The target is a bacterial transcription regulator PadR N-terminal domain-containing protein.

Target sequence: MLIEEYILLPKLSTLILGILAEQEISPYQLNKLLKDLDTKKWFPIAESTVYATVTKLKSKGLIEGRKERLGKLPERTIYRITTKGEEEFKSAVSNYFDRMDSDTSRFDIAILLMHNLDSNEIQKRLKKKLEMLESNYYDIRKQLLSLESERHKVGFTTIAMLKHRLHKIEAEIKTIKEIIKELNTTKNSSQQHPFDFRMNN

Starting nanobody binder, numbered sequentially rather than by an antibody scheme: QVQLVESGGGLVQAGGSLRLSCAASGYTFEDYDEGWYRQAPGKERELVAGIDRFINRAYYADSVKGRFTISRDNAKNTVYLQMNSLKPEDTAVYYCAATRDLGWGPDYWGQGTQVTVSS

Co-folded model of the target and the binder:
Amino acid sequence: MLIEEYILLPKLSTLILGILAEQEISPYQLNKLLKDLDTKKWFPIAESTVYATVTKLKSKGLIEGRKERLGKLPERTIYRITTKGEEEFKSAVSNYFDRMDSDTSRFDIAILLMHNLDSNEIQKRLKKKLEMLESNYYDIRKQLLSLESERHKVGFTTIAMLKHRLHKIEAEIKTIKEIIKELNTTKNSSQQHPFDFRMNN
Amino acid sequence: QVQLVESGGGLVQAGGSLRLSCAASGYTFEDYDEGWYRQAPGKERELVAGIDRFINRAYYADSVKGRFTISRDNAKNTVYLQMNSLKPEDTAVYYCAATRDLGWGPDYWGQGTQVTVSS
């Protein structure tokens, strides 16, 4: 398990390689594409991280720059993916399908341990989280609606990714509503400690 | 058998109001997003308003925001479009639509109802 995690390419590296697998582009064009993904809130991407990542990909021989001159314009660098880069990119994408993302959610930990907090405080926080989740759901729903008019230009994989995010948000919303319902029911009855880490005997 | 039946269209003067209704049958109403689309002569069909089935929140085309209101009545399997402050550019055939497969457009369409706004 841990050894396999060390083999995986970082997410930003894989995204950059994927972009370059489709097209050879300048550093400016690459930054613009990545900024668009961040603005859409598809992937959080900082400019400083992009520069460091490109430098590392070049040092590993996964991408290369070549000089290009277009007419009277100044010479510029165009990035392209190498054969080694394509191999590592495809391997990374394949391995992403092979794994469960079993990172422990902070929300799962909070659910497990929430009996240590005041019930009224928990309900306030859950209602606020619900509002944030519904807002995020609405934003993604609007993006999907916008893509319906442009479905000829958009592959199914973009729609599938956005729908995956909707399904995850739906699951969290359902969970929060169930928890709030349970808190109201428990509030009306005698309390037992609802949680036990121990193997009970 | 799925049916979407629109009503309430007609001729109205600019500045006027109309209320469209769409009676749905043949599918589980709560499992679908409900919406209104319109198609003006020579133009492509466009989304006017819709209601998401999960969070029950309305969304509107920019051109109708503040003037149109969508609502749904799950007990009657009916979706409504209240159209206020109508303009000649609102003239179109209005279609009720139901969507289950998000991102690919409606699964079911009504026959449409004509709305004509005269100056």

All structures and binding effects here are computational predictions, and none comes from experiment.

## Mutant 1: G103S+G105S

In the binder's CDR3, Gly103 grazes target Leu144, Glu148 and Ile159, and Gly105 grazes target Glu148 and Arg151. With G103S+G105S, the binder is expected to bind more tightly, and this becomes the parent sequence. The serines make little contact, but binder Leu102 gains a backbone hydrogen bond to target Arg141 and packs against target Leu166, while binder Asp52 loosens its hold. Replacing flexible glycines may reshape the loop.

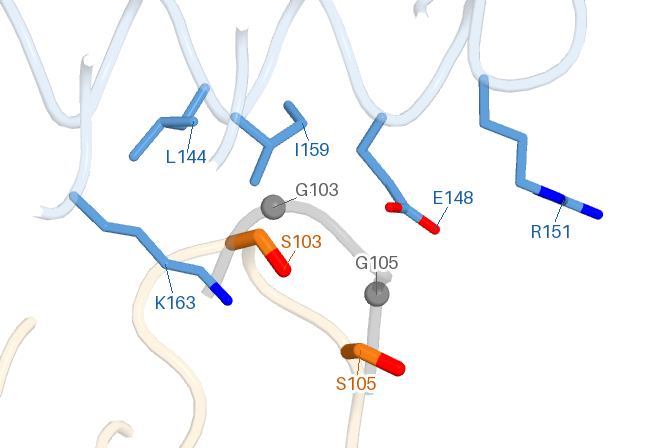
G103S+G105S near target Leu144, Glu148, Arg151, Ile159 and Lys163, with old side chains gray, new ones orange and target residues blue. Throughout, dashed lines are the polar contacts of just the one model drawn; some don't hold up in repeat predictions, and the text doesn't count them.

## Mutant 2: F54I+I55V+L102V

In CDR2, Phe54 packs against target Tyr137, Glu170, Ile173 and Lys174, and Ile55 against target Glu134, Tyr137 and Tyr138; Leu102 meets target Arg141 and Leu166. For this variant, the modelled interface binds far worse. No reliable pose emerges, perhaps because three hydrophobic contacts shrink together.

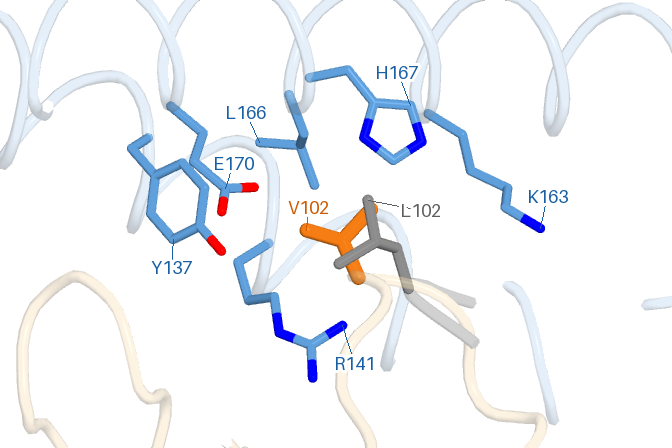
L102V near target Arg141, Lys163 and Leu166.

## Mutant 3: F54L+S103Q

Phe54 occupies the target's Tyr137/Ile173 patch, and Ser103 lightly contacts target Leu144, Glu148, Ile159 and Lys163. F54L+S103Q appears to impair predicted binding. Leu54 keeps the patch and adds a backbone hydrogen bond to target Lys177, but Gln103 makes only slight contact. Binder Trp104 loses its packing against target Leu144 and Leu145 and its hydrogen bond to the target Arg141 backbone, which may outweigh the gains.

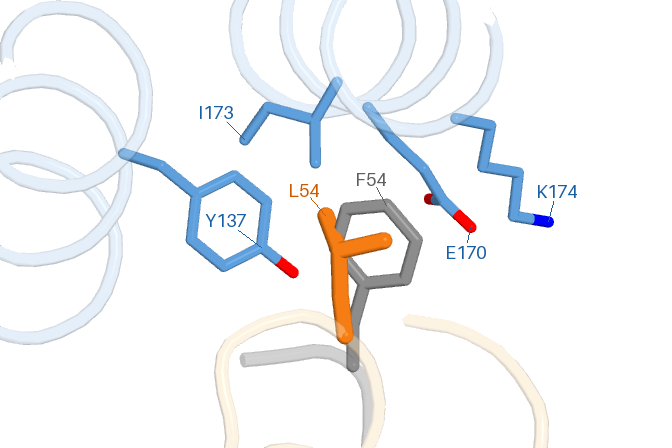
F54L beside target Tyr137, Glu170, Ile173 and Lys174.

## Mutant 4: D33S+S103V

Asp33 in CDR1 forms a salt bridge with target Arg141, while Ser103 is only loosely engaged. With D33S+S103V, the binder is expected to bind much less tightly. Its placement becomes uncertain. Losing the charge pair is a plausible cause, though valine may also disturb CDR3.

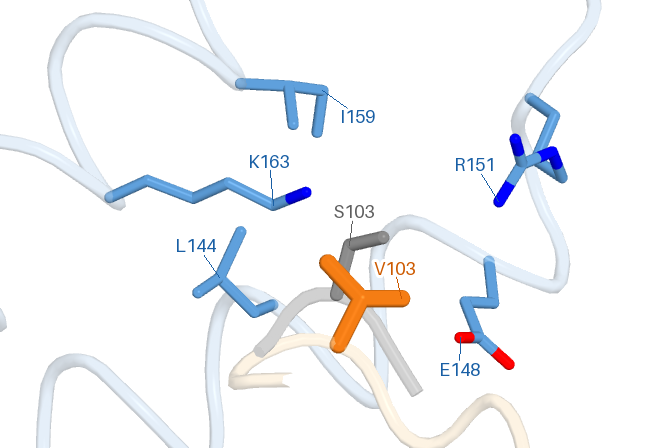
S103V near target Leu144, Glu148, Ile159 and Lys163.

## Mutant 5: D33Q+Y59R

Asp33 pairs with target Arg141, and Tyr59 in CDR2 lies against target Tyr138, Arg141 and Lys142. For this variant, the predicted interface binds far worse, with no dependable docking. Removing an acid and adding a base beside two positive target residues probably creates repulsion.

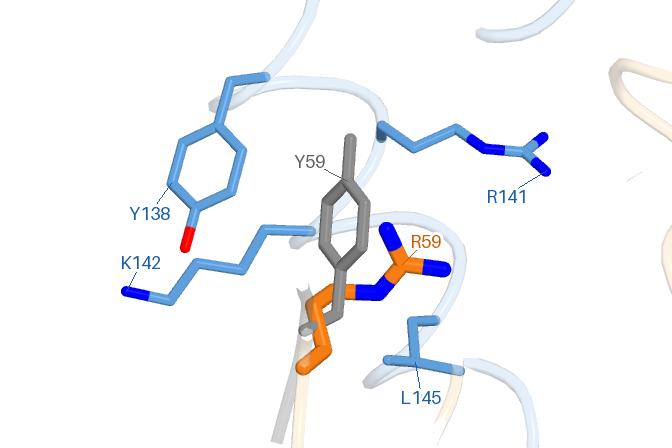
Y59R near target Tyr138, Arg141 and Lys142.

## Mutant 6: R57G+W104R

Arg57 in CDR2 rests on target Tyr138. Trp104 packs against target Arg141, Leu144 and Leu145 and hydrogen-bonds to the Arg141 backbone. R57G+W104R appears to impair predicted binding severely. The complex is poorly defined, plausibly because glycine removes packing while arginine brings positive charge to a greasy, already basic site.

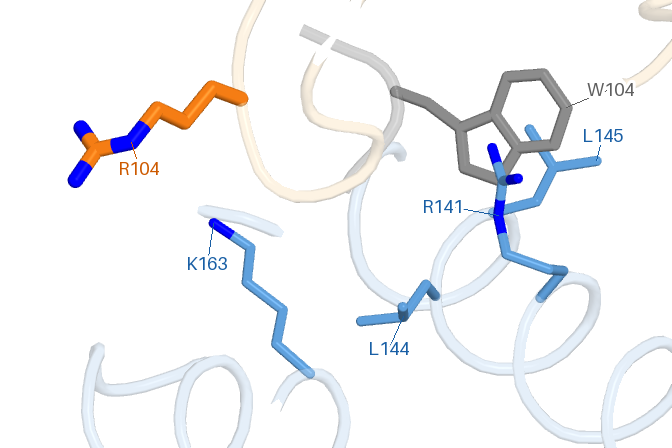
W104R, overlaid on the parent pose, near target Arg141, Leu144 and Leu145.

## Mutant 7: D52Y+F54G

Asp52 in CDR2 only brushes target Tyr137 and Arg141, whereas Phe54 covers the Tyr137/Ile173 patch. With D52Y+F54G, the binder is expected to bind much less tightly. No credible arrangement is found. Glycine presumably leaves the patch bare, and tyrosine may crowd its surroundings.

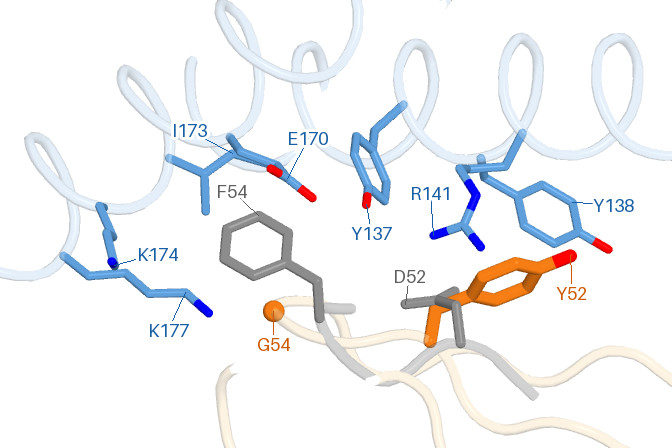
D52Y+F54G near target Tyr137, Arg141, Glu170 and Ile173.

## Mutant 8: A58V+L102W+W104Y

Ala58 in CDR2 grazes target Tyr138, Leu102 contacts target Arg141 and Leu166, and Trp104 covers target Arg141, Leu144 and Leu145. For this variant, the computed interface binds far worse and has no trustworthy geometry. Resizing both large CDR3 side chains may spoil their fit, although no single mutation can be blamed.

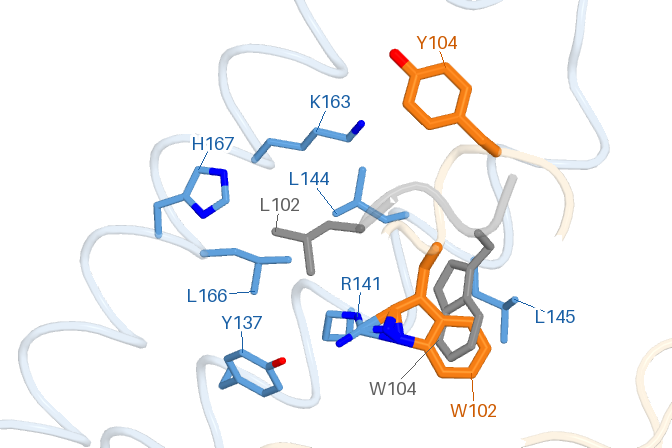
L102W+W104Y near target Arg141, Leu144, Leu145 and Leu166.

## Mutant 9: D101T+S103D

Asp101 in CDR3 forms a salt bridge with target Lys163, which Ser103 touches lightly. D101T+S103D appears to have little effect on predicted binding, and the parent sequence is retained. Thr101 gives up the bridge, while Asp103 pairs with target Arg151 and Lys163 and packs against target Ile159. The relocated charge probably compensates for the one removed.

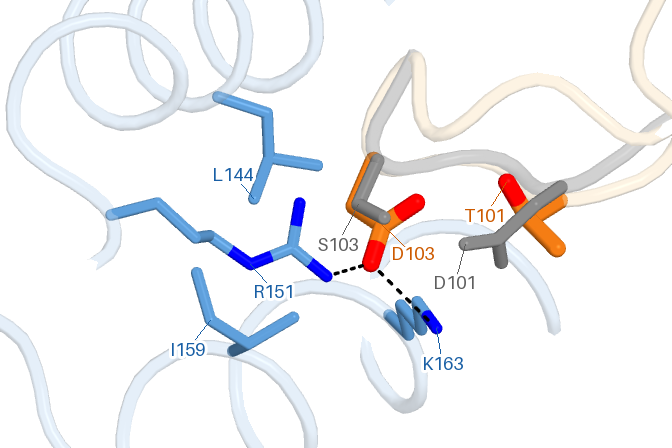
D101T+S103D near target Arg151, Ile159 and Lys163.

## Mutant 10: F54G+Y59P+W104D

Phe54, Tyr59 and Trp104 lay aromatic rings against target Tyr137, Tyr138 and Leu144, respectively, among other residues. With F54G+Y59P+W104D, the binder is expected to bind much less tightly. It cannot be placed reliably, likely because so much packing surface disappears; proline may also distort the backbone.

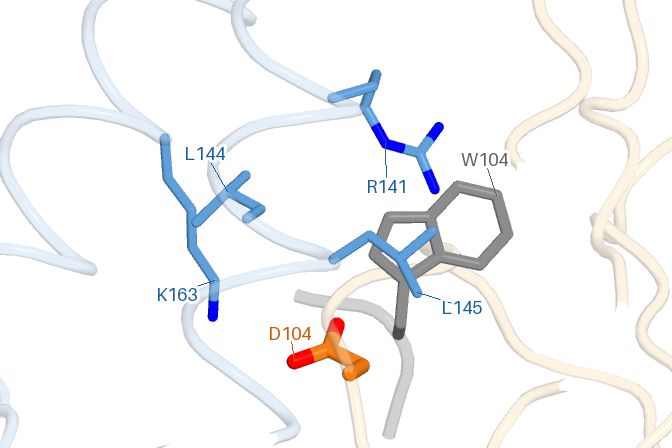
W104D, overlaid on the parent pose, near target Arg141, Leu144 and Leu145.

## Mutant 11: F54L+S103Q+S105N

Phe54 sits on the target's Tyr137/Ile173 patch, Ser103 skims the surface around target Ile159, and Ser105 has no persistent contact. For this variant, the modelled interface binds better, and it becomes the parent sequence.

Leu54 keeps the patch and adds a backbone hydrogen bond to target Lys177. Gln103 now packs against target Leu144, Ile159 and Lys163 and hydrogen-bonds to target Glu148 and Lys163. The backbone of binder Ala58 bonds to target Tyr138, although binder Leu102 and Trp104 lose their hydrogen bonds to target Arg141. Only S105N separates this sequence from mutant 3. Since Asn105 makes no steady contact, it may act by positioning the loop so that Gln103 can engage.

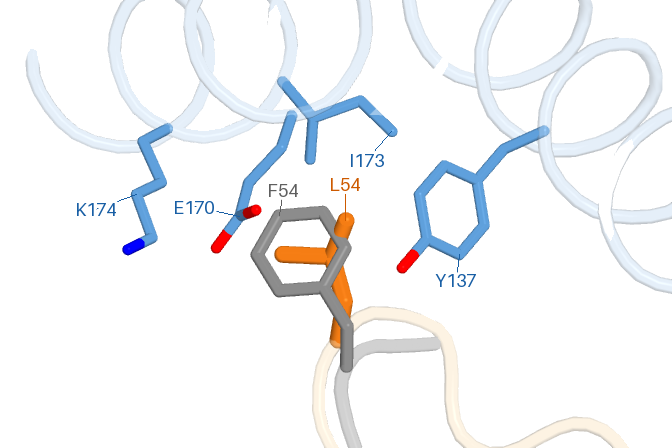
F54L beside target Tyr137, Glu170, Ile173 and Lys174.

## Mutant 12: D33E+Y59L

Asp33 bridges to target Arg141, and Tyr59 packs against target Tyr138, Arg141 and Lys142. D33E+Y59L appears to impair predicted binding severely. Both replacements keep those partners and binder Asp52 re-engages the target, but Gln103 loses its hydrogen bond to target Glu148. These contacts do not readily explain so large a decline.

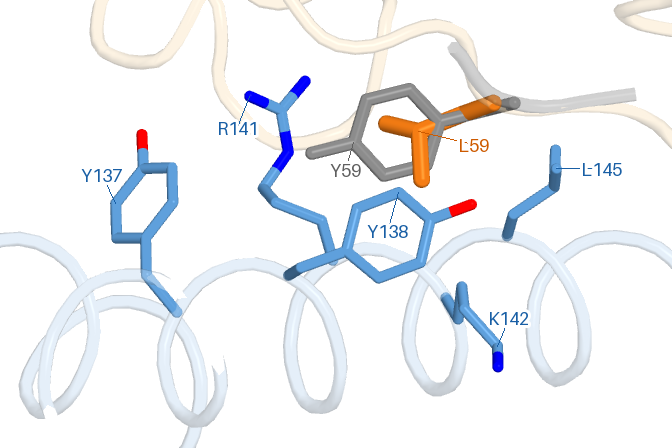
Y59L near target Tyr138, Arg141 and Lys142.

## Mutant 13: D33E+Y59A

Asp33 and Tyr59 both contact target Arg141. With D33E+Y59A, the binder is expected to bind much less tightly. Unlike mutant 12, it finds no convincing pose, suggesting that bulk at position 59 helps to seat the binder.

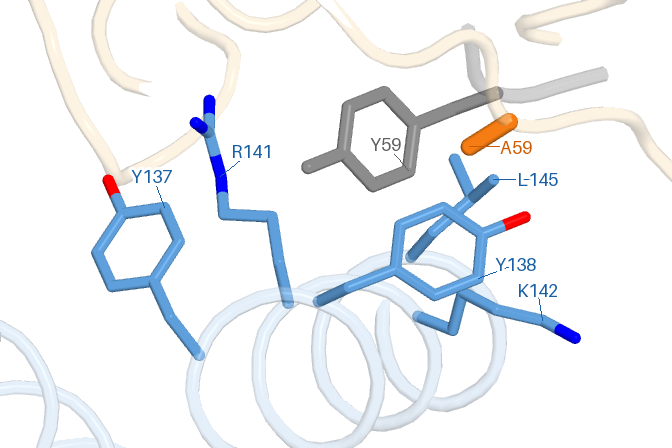
Y59A near target Tyr138, Arg141 and Lys142.

## Mutant 14: L54I+N105E

Leu54 packs against target Tyr137, Glu170, Ile173 and Lys174, while Asn105 has no lasting partner. For this variant, the predicted interface binds far worse. Glu105 gains a salt bridge with target Arg151, but Ile54 loses target Lys174, binder Ala58 loses its bond to target Tyr138, and binder Tyr59 leaves target Tyr138 and Arg141. Either mutation could shift the binder enough to unseat this part of CDR2.

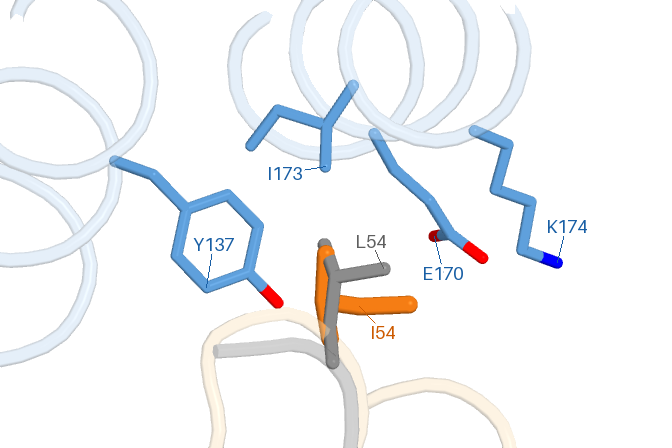
L54I beside target Tyr137, Glu170, Ile173 and Lys174.

## Mutant 15: D33E+R57T+D101Y

Asp33 pairs with target Arg141, Arg57 rests on target Tyr138, and Asp101 now only skims target Arg141 and Lys163. D33E+R57T+D101Y appears to impair predicted binding severely. The docking is unresolved; altering both acids near these basic target residues may contribute, as may shortening Arg57.

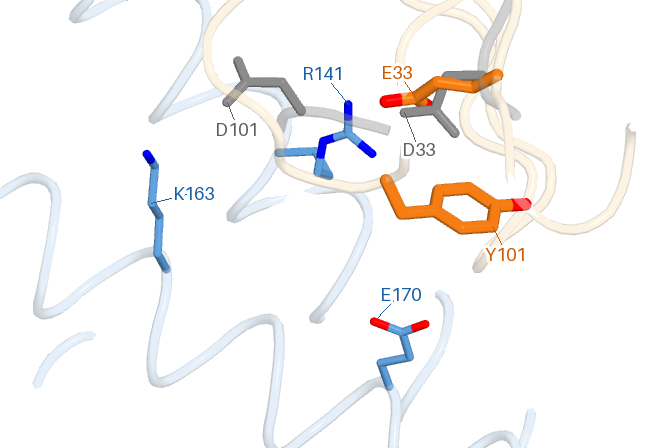
D33E+D101Y, overlaid on the parent pose, near target Arg141, Lys163 and Glu170.

## Mutant 16: R57V+L102H

Arg57 lies against target Tyr138, and Leu102 against target Arg141, Lys163 and Leu166. With R57V+L102H, the binder is expected to bind much less tightly. No clear binding mode remains. Valine may be too short to reach the tyrosine, and polar histidine may fit poorly in leucine's place.

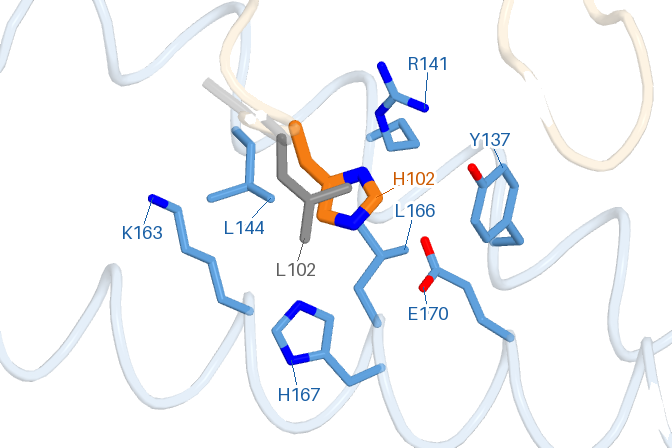
L102H near target Arg141, Lys163 and Leu166.

## Mutant 17: D52L+A58L+D101T

Asp52 and Asp101 make only glancing contacts around target Arg141, and the Ala58 backbone hydrogen-bonds to target Tyr138. For this variant, the computed interface binds far worse. Leu52 packs against target Tyr138 and Arg141, but the bond at position 58 disappears, and binder Tyr59 and Leu102 stop packing against Arg141. Added bulk may displace them, and removing two acids probably weakens attraction to this basic surface.

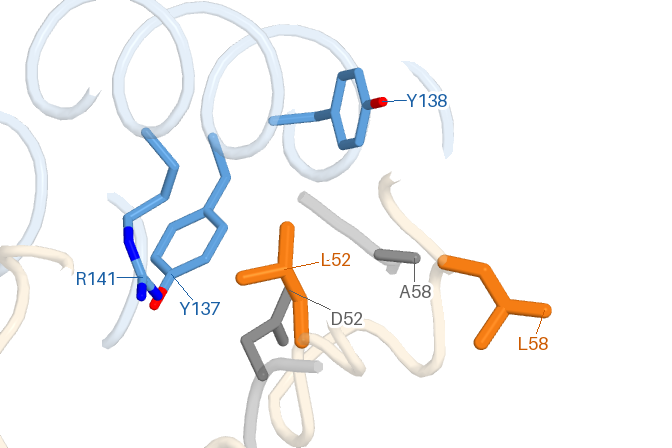
D52L+A58L near target Tyr137, Tyr138 and Arg141.

## Best design and interface preferences

Mutant 11 is the best design, carrying F54L+G103Q+G105N relative to the start. It is predicted to bind far better than the starting nanobody, with moderate confidence in the modelled interface.

Final sequence: QVQLVESGGGLVQAGGSLRLSCAASGYTFEDYDEGWYRQAPGKERELVAGIDRLINRAYYADSVKGRFTISRDNAKNTVYLQMNSLKPEDTAVYYCAATRDLQWNPDYWGQGTQVTVSS

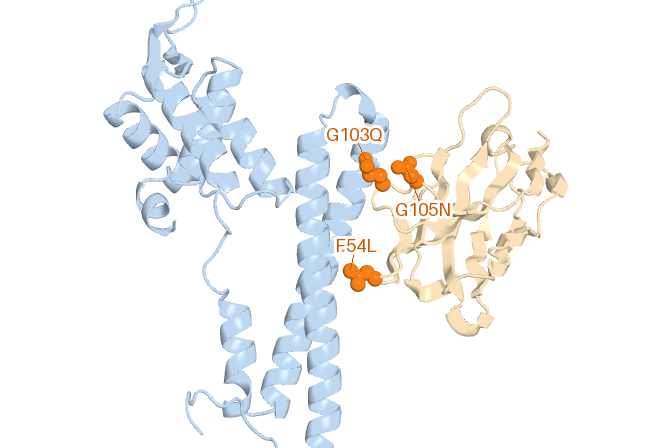
The final complex, with the target pale blue, the binder pale orange and side chains that differ from the start as orange spheres.

The predictions favor a binder that surrounds Arg141 on the target's helical face, with Asp33 supplying a negative charge and Tyr59, Leu102 and Trp104 supplying large packing surfaces. In CDR2, they favor hydrophobic leucine or phenylalanine at position 54 against target Tyr137 and Ile173, with Ile55, long Arg57 and small Ala58 around target Tyr138. In CDR3, they favor a long polar glutamine at 103 that reaches target Glu148 and Lys163, provided Asn105 accompanies it.

They disfavor stripping side chains from the packing sites, adding positive charge or removing acids without compensation near target Arg141, and enlarging positions 52 and 58. A new salt bridge alone does not guarantee better predicted binding. Because every mutant combines mutations, these preferences for individual positions remain inferences.